Client: The target is bacterial citrate lyase acyl carrier protein: MNPSKMAVSGSLESSDVMVRVRPAEVLTLEIKSPVLEQYGEAIRETVAEVLADRGVTAAEIELIDRGALDCTIRARLQTALERSID

The starting nanobody, numbered sequentially, is: EVQLVESGGGLVQPGGSLRLSCAASGFTSRIELTAWYRQAPGKGRELVAGITSSGKIRYADSVKGRFTISRDNAKNTLYLQMNSLRPEDTAVYYCAALVPNEGEGGIETLYWGQGTLVTVSS

Predicted complex (target, then binder):
């Protein structure tokens, strides 16, 4: 289900990720991470899996990663998407 | 303009095989992720298999051992070999590609194909 409003989850603390989602006509992903070269593929895969599982085909998604584990990225993105639905 | 065109769908009996193709064109930058998704009637779209720019592959648990994703970079074509098909594999199959936006550093767009229907029925 695509976002109907802007929502945020997570924090900028060490080992966390801040996730912002907004309604959009297409799906865009912006990842800001100090480990993007090492873990960018894993982060993209985790995001794509969550979006697919929740039927999201259009959204503006921004992740500001501070070294989060895949499970943390998954949880924050899931929560942000849940909060984005009226 | 980025375009993804799927083909190879059809009607097949349980236990049968199909090979899906996704022809990609209009890319000016590296594709970060290419993938097959599927959407069964009344359900959400789910990831089936994905392959990254470096060649790392992931499968959904429900298709592991039966489906094989591959890519022909010379032809800009993504394939999905589907073996041992089951009625629950019935869905519209979509090709998707995650591509960096020109001039928007750090932003990537997920493009979709039109879908190809796979029906697995006796």
């Amino acid at each position: 289900m695509n976002p109907s409003k802007m929502a945020v989850s997570g924090s900028l603390e060490s080992s966390d990720v801040m996730v912002r989602v907004r309604p959009a006509e297409v799906l865009t992903l912006e990842i800001k991470s100090p480990v993007l070269e090492q873990y960018g593929e894993a982060i993209r895969e985790t995001v794509a899996e969550v979006l697919a599982d929740r039927g999201v085909t259009a959204a503006e998604i921004e992740l500001i990663d501070r070294g989060a584990l895949d499970c943390t990225i998954r949880a924050r993105l899931q929560t942000a998407l849940e909060r984005s639905i009226d | 303009e980025v375009q993804l065109v799927e083909s190879g769908g059809g009607l097949v009996q349980p236990g049968g095989s199909l090979r899906l193709s996704c022809a990609a064109s209009g890319f000016t930058s590296r594709i970060e992720l290419t993938a097959w998704y599927r959407q069964a009637p009344g359900k959400g779209r789910e990831l089936v298999a994905g392959i990254t720019s470096s060649g790392k592959i992931r499968y959904a648990d429900s298709v592991k051992g039966r489906f094989t994703i591959s890519r022909d970079n010379a032809k800009n074509t993504l394939y999905l070999q589907m073996n041992s098909l089951r009625p629950e594999d019935t869905a519209v199959y979509y090709c998707a590609a995650l591509v960096p936006n020109e001039g928007e550093g750090g932003i990537e767009t997920l493009y979709w194909g039109q879908g190809t229907l796979v029906t697995v029925s006796s």

Consultant: Every structure and outcome here is a computed prediction, not a measurement.

Client: Would you expect arginine in place of Glu32, serine in place of Thr34 and glycine in place of Glu108 to loosen the binder's hold?

Consultant: Yes, the predicted hold is far looser. Both glutamates form salt bridges with target Arg44, so removing them and adding a positive charge probably works against that site. The variant has no reliable placement.

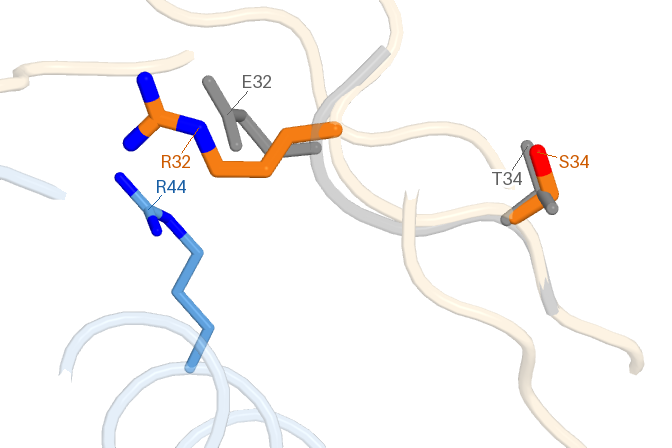
Arginine in place of Glu32 and serine in place of Thr34 are overlaid on the earlier pose with target Arg44 (old side chains gray, new orange, target blue). These views use one predicted model apiece and draw its polar contacts as dashes; the text goes by what most predictions agree on, which may be fewer bonds.

Client: Could valine in place of Ser29, isoleucine in place of Leu33 and aspartate in place of Gly106 boost binding?

Consultant: No, predicted binding drops sharply. The original residues make little or no contact, and the variant's pose is uncertain, so the contacts offer no explanation.

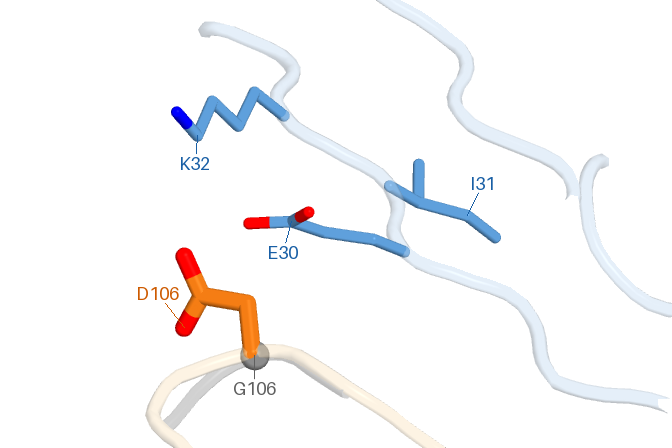
Aspartate in place of Gly106 appears with target Glu30, Ile31 and Lys32.

Client: With alanine in place of Ser53, aspartate in place of Gly106 and methionine in place of Leu110, is the binder stronger or weaker?

Consultant: Stronger, as modelled, and this becomes the parent sequence for further swaps. In CDR3, where glycine only grazed the target, Asp106 makes a backbone hydrogen bond with target Ile31 and rests against Leu36. Met110 keeps the backbone bond to target Leu27, and Ala53 stays peripheral. The binder shifts, its Arg30 gaining a salt bridge to target Glu41 while its Glu32 loses the one to target Arg44. No single swap can take the credit.

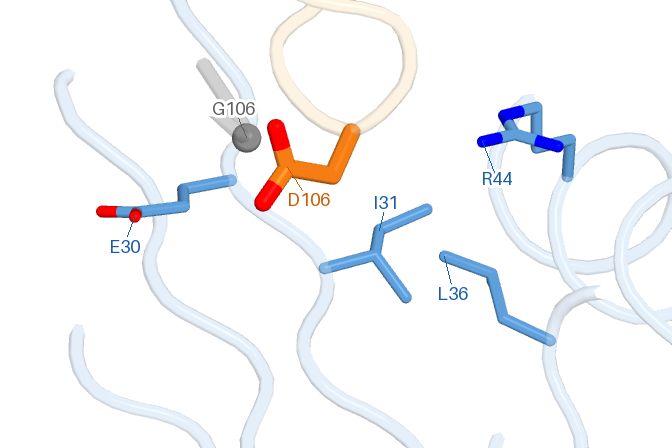
Aspartate in place of Gly106 appears with target Ile31, Leu36 and Arg44.

Client: Would phenylalanine in place of Glu108 and asparagine in place of Met110 raise or lower binding?

Consultant: Lower it greatly, by prediction, leaving no dependable pose. Phenylalanine cannot keep the salt bridge to target Arg44, and polar asparagine probably suits target Leu27 less than methionine does.

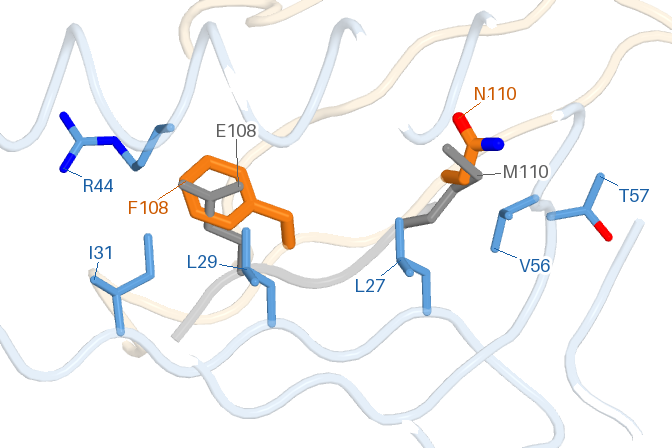
Phenylalanine in place of Glu108 and asparagine in place of Met110 appear with target Leu27, Leu29 and Arg44.

Client: Would arginine in place of Glu32, glycine in place of Asp106 and leucine in place of Met110 loosen the hold?

Consultant: Yes, the modelled hold loosens. Arg32 brings positive charge beside target Arg44, and Gly106 loses the backbone bond to target Ile31, though Leu110 preserves methionine's contacts. The binder also shifts, breaking its Arg30 salt bridge.

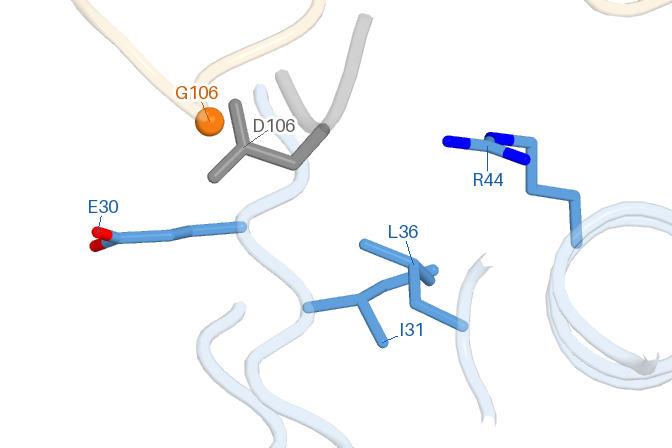
Glycine in place of Asp106 appears with target Ile31, Leu36 and Arg44.

Client: Could glycine in place of Ser54, serine in place of Lys56 and glutamate in place of Asp106 boost binding?

Consultant: Yes, predicted binding improves, and all three enter the parent sequence. In CDR2, Ser56 trades lysine's salt bridge with target Glu49 for hydrogen bonds to both Glu45 and Glu49, neighbours on a target helix. Gly54 keeps only the backbone bond to target Glu45. Glu106 still bonds to target Ile31, despite like-charged Glu30 nearby. A short hydroxyl side chain may suit the helix, but that swap isn't isolated.

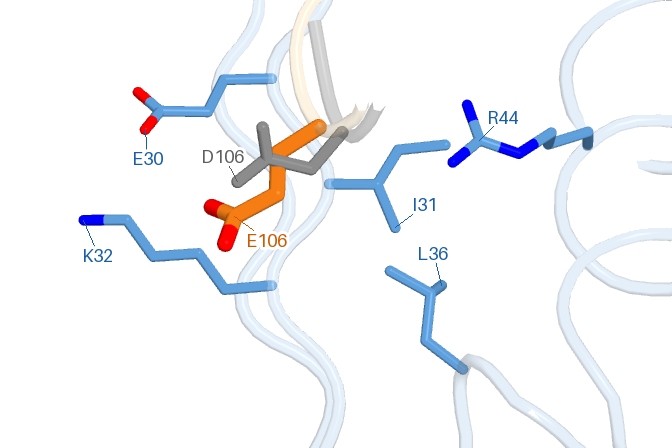
Glutamate in place of Asp106 appears with target Glu30, Ile31 and Leu36.

Client: Do valine in place of Ala53, arginine in place of Gly105 and methionine in place of Thr109 make a stronger or weaker binder?

Consultant: Much weaker, in the prediction, with no trustworthy placement. The backbone of Gly105 bonds to target Arg44, which might repel an incoming arginine. The other two positions only brush the target in the parent sequence.

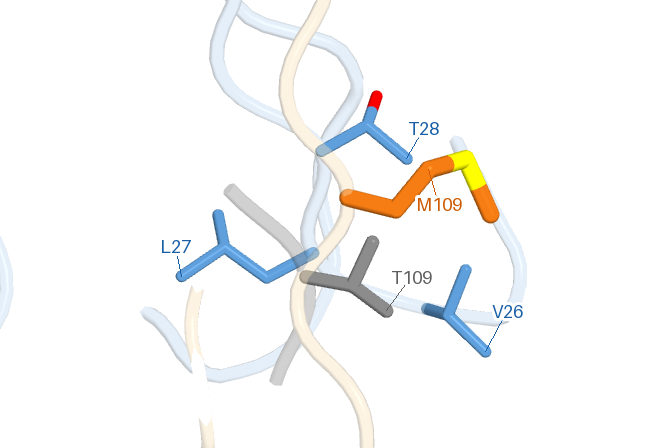
Methionine in place of Thr109 appears with target Val26, Leu27 and Thr28.

Client: Would serine in place of Glu32 and aspartate in place of Glu108 raise or lower binding?

Consultant: They are expected to raise it, and both join the parent sequence. Asp108 keeps the salt bridge to target Arg44 and the backbone bond to Leu29. Neither new residue leans on that arginine as the glutamates did, while binder Pro100 now does, perhaps because shorter side chains leave room. The gain comes despite binder Gly105 and Glu106 losing their backbone bonds.

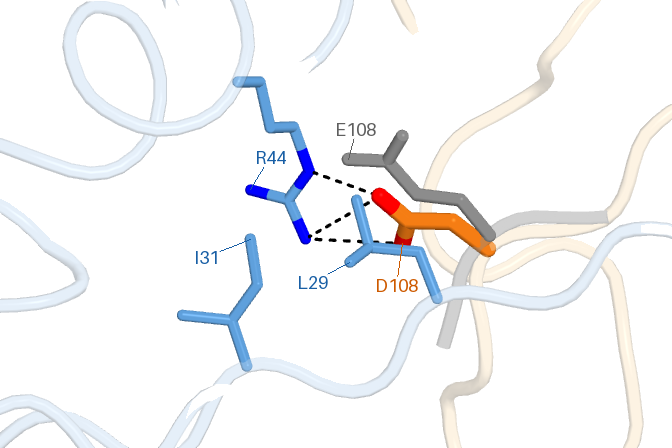
Aspartate in place of Glu108 appears with target Leu29, Ile31 and Arg44.

Client: Would you expect isoleucine in place of Thr52, valine in place of Leu98 and methionine in place of Asp108 to loosen the hold?

Consultant: Yes, the computed hold loosens. Ile52 loses threonine's hydrogen bond to target Glu45, binder Ser56 loses its bonds too, and Met108 gives up the salt bridge. Added nonpolar contact, from Val98 to target Leu27 and from Met108 to target Ile31 and Val47, apparently cannot compensate.

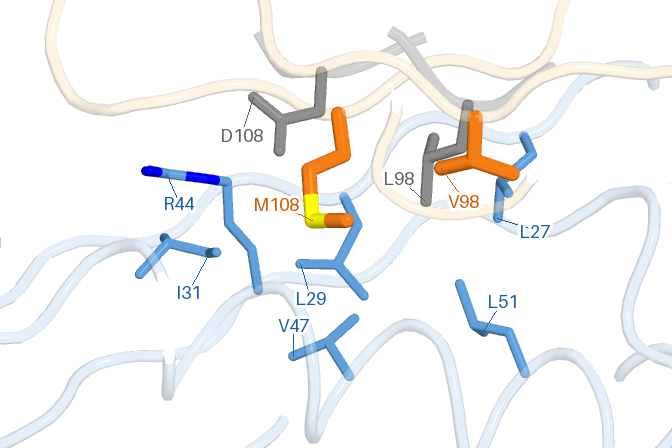
Methionine in place of Asp108 and valine in place of Leu98 appear with target Leu27, Ile31, Arg44 and Val47.

Client: Could threonine in place of Ser56, asparagine in place of Ile107 and methionine in place of Asp108 boost binding?

Consultant: No, predicted binding falls. Thr56 keeps serine's hydrogen bonds, which points toward the other swaps: Asn107 loses isoleucine's contact with target Thr28, and Met108 lies against target Arg44 without balancing its charge.

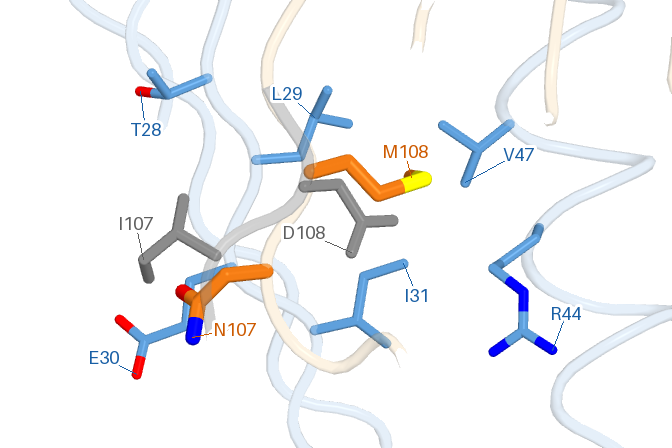
Methionine in place of Asp108 and asparagine in place of Ile107 appear with target Thr28, Leu29 and Arg44.

Client: Is a variant with serine in place of Gly55, arginine in place of Ile107 and glycine in place of Asp108 stronger or weaker?

Consultant: Weaker, as modelled. Arg107 leaves target Thr28 for a salt bridge with Glu30, while Gly108 keeps its backbone bond but loses the bridge to target Arg44. Position 55 stays marginal. The new charge pair seems a poor substitute for the old contacts.

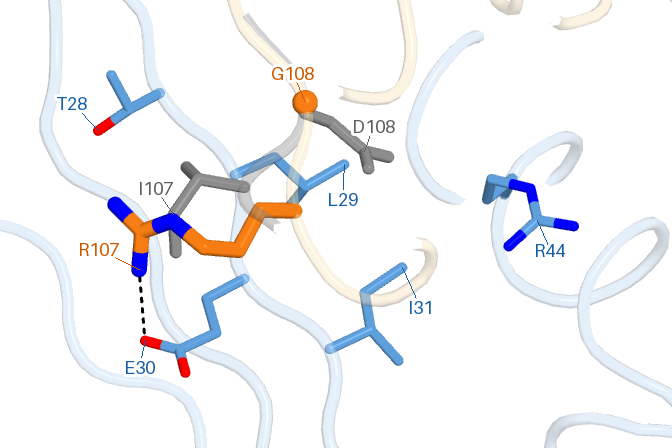
Glycine in place of Asp108 and arginine in place of Ile107 appear with target Thr28, Glu30 and Arg44.

Client: Would aspartate in place of Ser32, arginine in place of Leu33 and leucine in place of Pro100 raise or lower binding?

Consultant: Lower it steeply, by prediction. In the parent sequence, Leu33 sits against target Ala52 and Pro100 against target Arg44. A bulky charge and the loss of proline's rigidity could disturb those fits, though no reliable pose shows it.

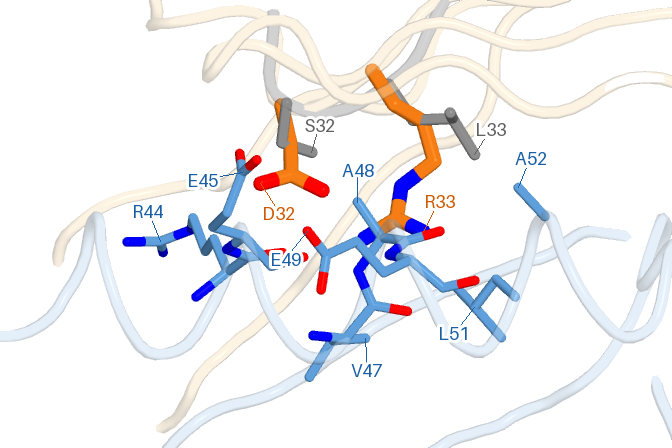
Arginine in place of Leu33 and aspartate in place of Ser32 are overlaid on the earlier pose with target Arg44, Ala48 and Ala52.

Client: Would glycine in place of Arg30, lysine in place of Arg58 and glycine in place of Asp108 loosen the hold?

Consultant: Yes, the predicted hold is far looser. Salt bridges to target Glu41, Asp53 and Arg44 disappear, respectively, and Lys58 retains only its contact with target Ala52. Binder Glu106 takes over the bridge to target Arg44, which is apparently not enough.

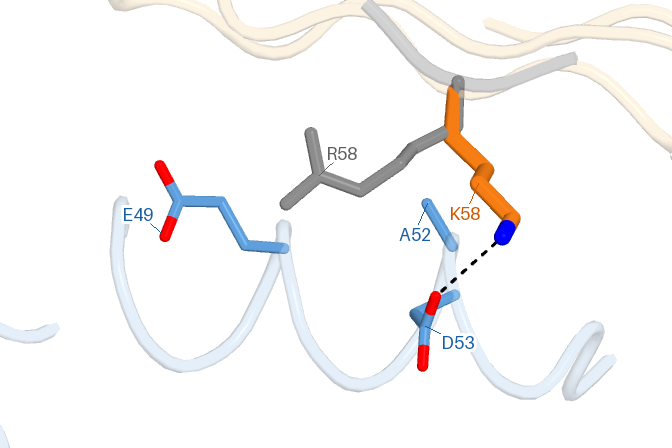
Lysine in place of Arg58 appears with target Glu49, Ala52 and Asp53.

Client: Could leucine in place of Ser32, asparagine in place of Thr52 and methionine in place of Asn101 boost binding?

Consultant: No, computed binding is much reduced, and the placement is uncertain. Thr52 nestles among target Glu45, Ala48 and Glu49, a fit asparagine may not reproduce. Ser32 and Asn101 skim target Arg44, where larger nonpolar groups may be unwelcome.

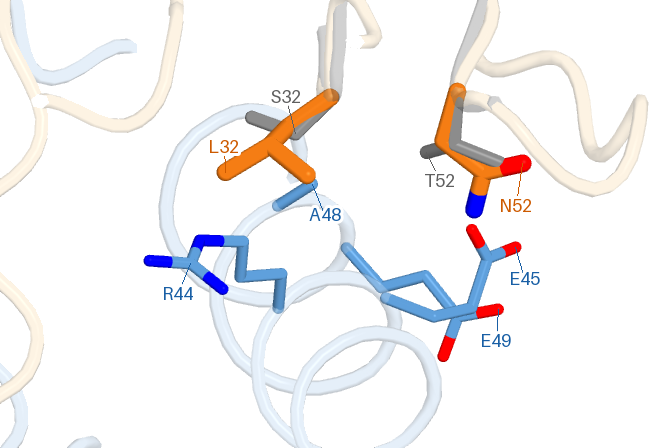
Asparagine in place of Thr52 and leucine in place of Ser32 are overlaid on the earlier pose with target Arg44, Glu45, Ala48 and Glu49.

Client: With lysine in place of Arg58, aspartate in place of Glu106 and glycine in place of Asp108, is binding stronger or weaker?

Consultant: Far weaker, as predicted, with no settled pose. Glu106 has no stable contact to lose, so the likelier causes are removing the acid that pairs with target Arg44 and replacing the arginine that pairs with target Asp53.

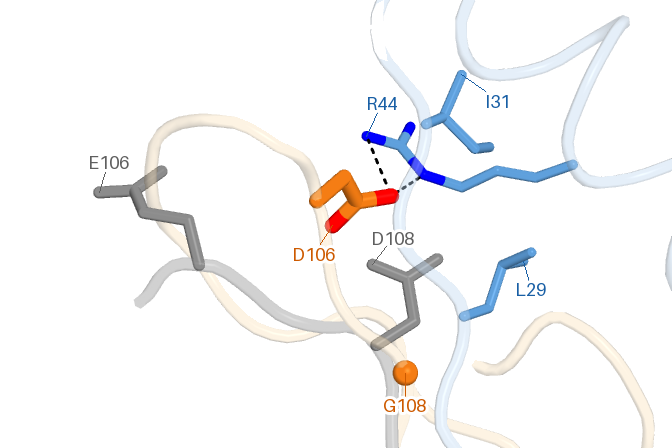
Glycine in place of Asp108 and aspartate in place of Glu106 appear with target Leu29, Ile31 and Arg44.

Client: Would serine in place of Thr34, serine in place of Gly54 and glycine in place of Asp108 raise or lower binding?

Consultant: A large fall is predicted, without a credible pose. Thr34 makes no lasting contact, and earlier parent sequences carry Ser54, so suspicion again falls on losing the bridge to target Arg44.

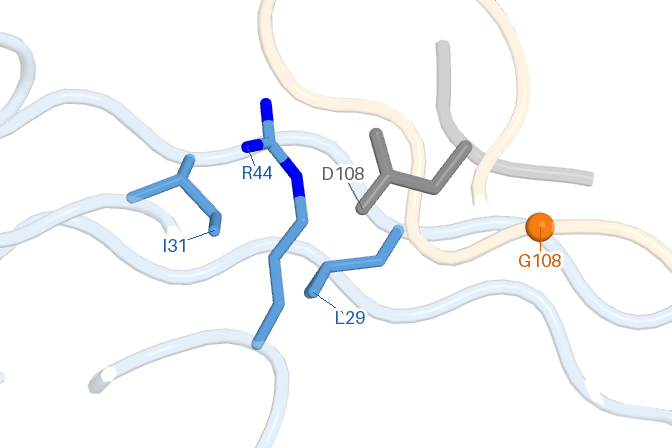
Glycine in place of Asp108 appears with target Leu29, Ile31 and Arg44.

Client: Would you expect isoleucine in place of Ala53, histidine in place of Arg58 and leucine in place of Asp108 to loosen the hold?

Consultant: Yes, the modelled hold loosens. His58 still lies along the helix and Leu108 touches target Ile31 and Arg44, but both positions lose their salt bridges. Ile53 remains peripheral. Covering the surface seems insufficient without matching its charge.

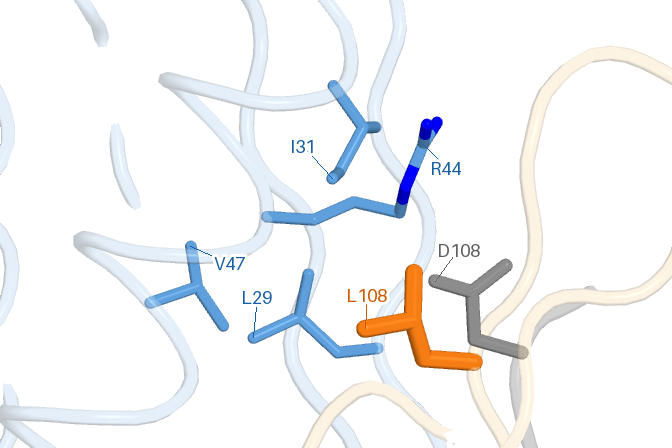
Leucine in place of Asp108 appears with target Leu29, Ile31 and Arg44.

Client: Could methionine in place of Thr52 and serine in place of Arg58 boost binding?

Consultant: No, predicted binding drops heavily, and the pose is unresolved. Methionine lacks the hydroxyl for bonding to target Glu45, and serine has neither the reach nor the charge to pair with target Asp53, so CDR2 probably loses its footing.

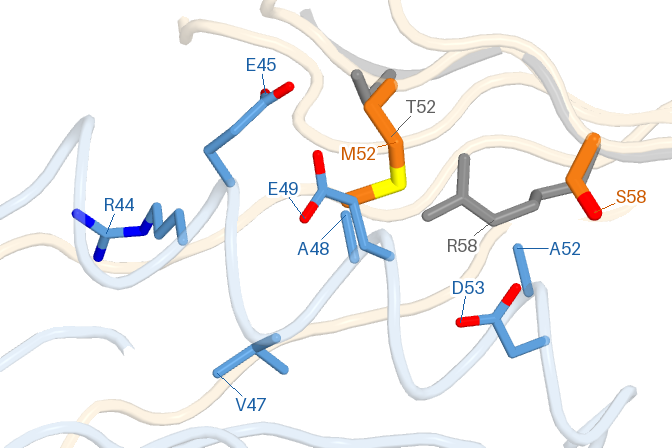
Methionine in place of Thr52 and serine in place of Arg58 are overlaid on the earlier pose with target Glu45, Glu49 and Asp53.

Client: Which design comes out best overall?

Consultant: The parent sequence from round eight, predicted to bind far better than the start: EVQLVESGGGLVQPGGSLRLSCAASGFTSRISLTAWYRQAPGKGRELVAGITAGGSIRYADSVKGRFTISRDNAKNTLYLQMNSLRPEDTAVYYCAALVPNEGEGEIDTMYWGQGTLVTVSS

It carries Ser32, Ala53, Gly54, Ser56, Glu106, Asp108 and Met110, and its interface is modelled with confidence.

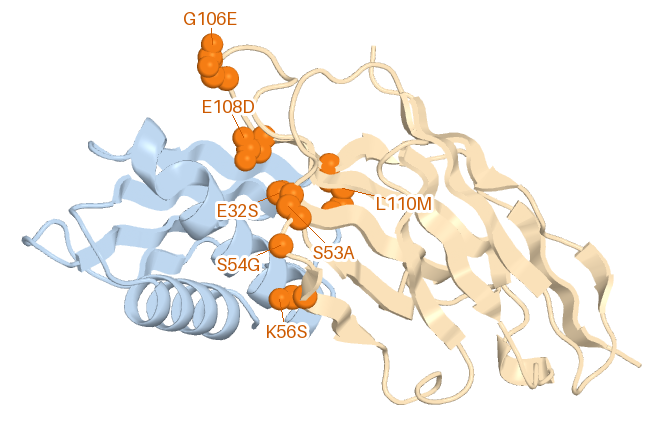
The final complex shows the target in pale blue and the binder in pale orange, with changed side chains as orange spheres.

Client: What does this target want from a binder?

Consultant: The predictions favor matching the charges along its helix: binder Arg30 against target Glu41, Arg58 against target Asp53, and a short acid at binder position 108 against target Arg44. They also favor small hydroxyl side chains at binder positions 52 and 56, facing target Glu45 and Glu49, and a small residue at binder position 32.

Along the strand, binder Asp108 and Met110 pair backbones with target Leu29 and Leu27. Nonpolar and aromatic side chains complete the fit: Met110 on target Leu27, Ile107 on target Thr28, Pro100 on target Arg44, Leu33 and Leu47 on target Ala52, and framework Tyr37 and Trp112 on target Thr57.

Because the swaps come in groups, each preference is an inference. Still, the predictions disfavor positive charge near target Arg44, replacing binder Thr52 or Arg58, and, most consistently, trading the acid at binder position 108 for glycine or a hydrophobic residue.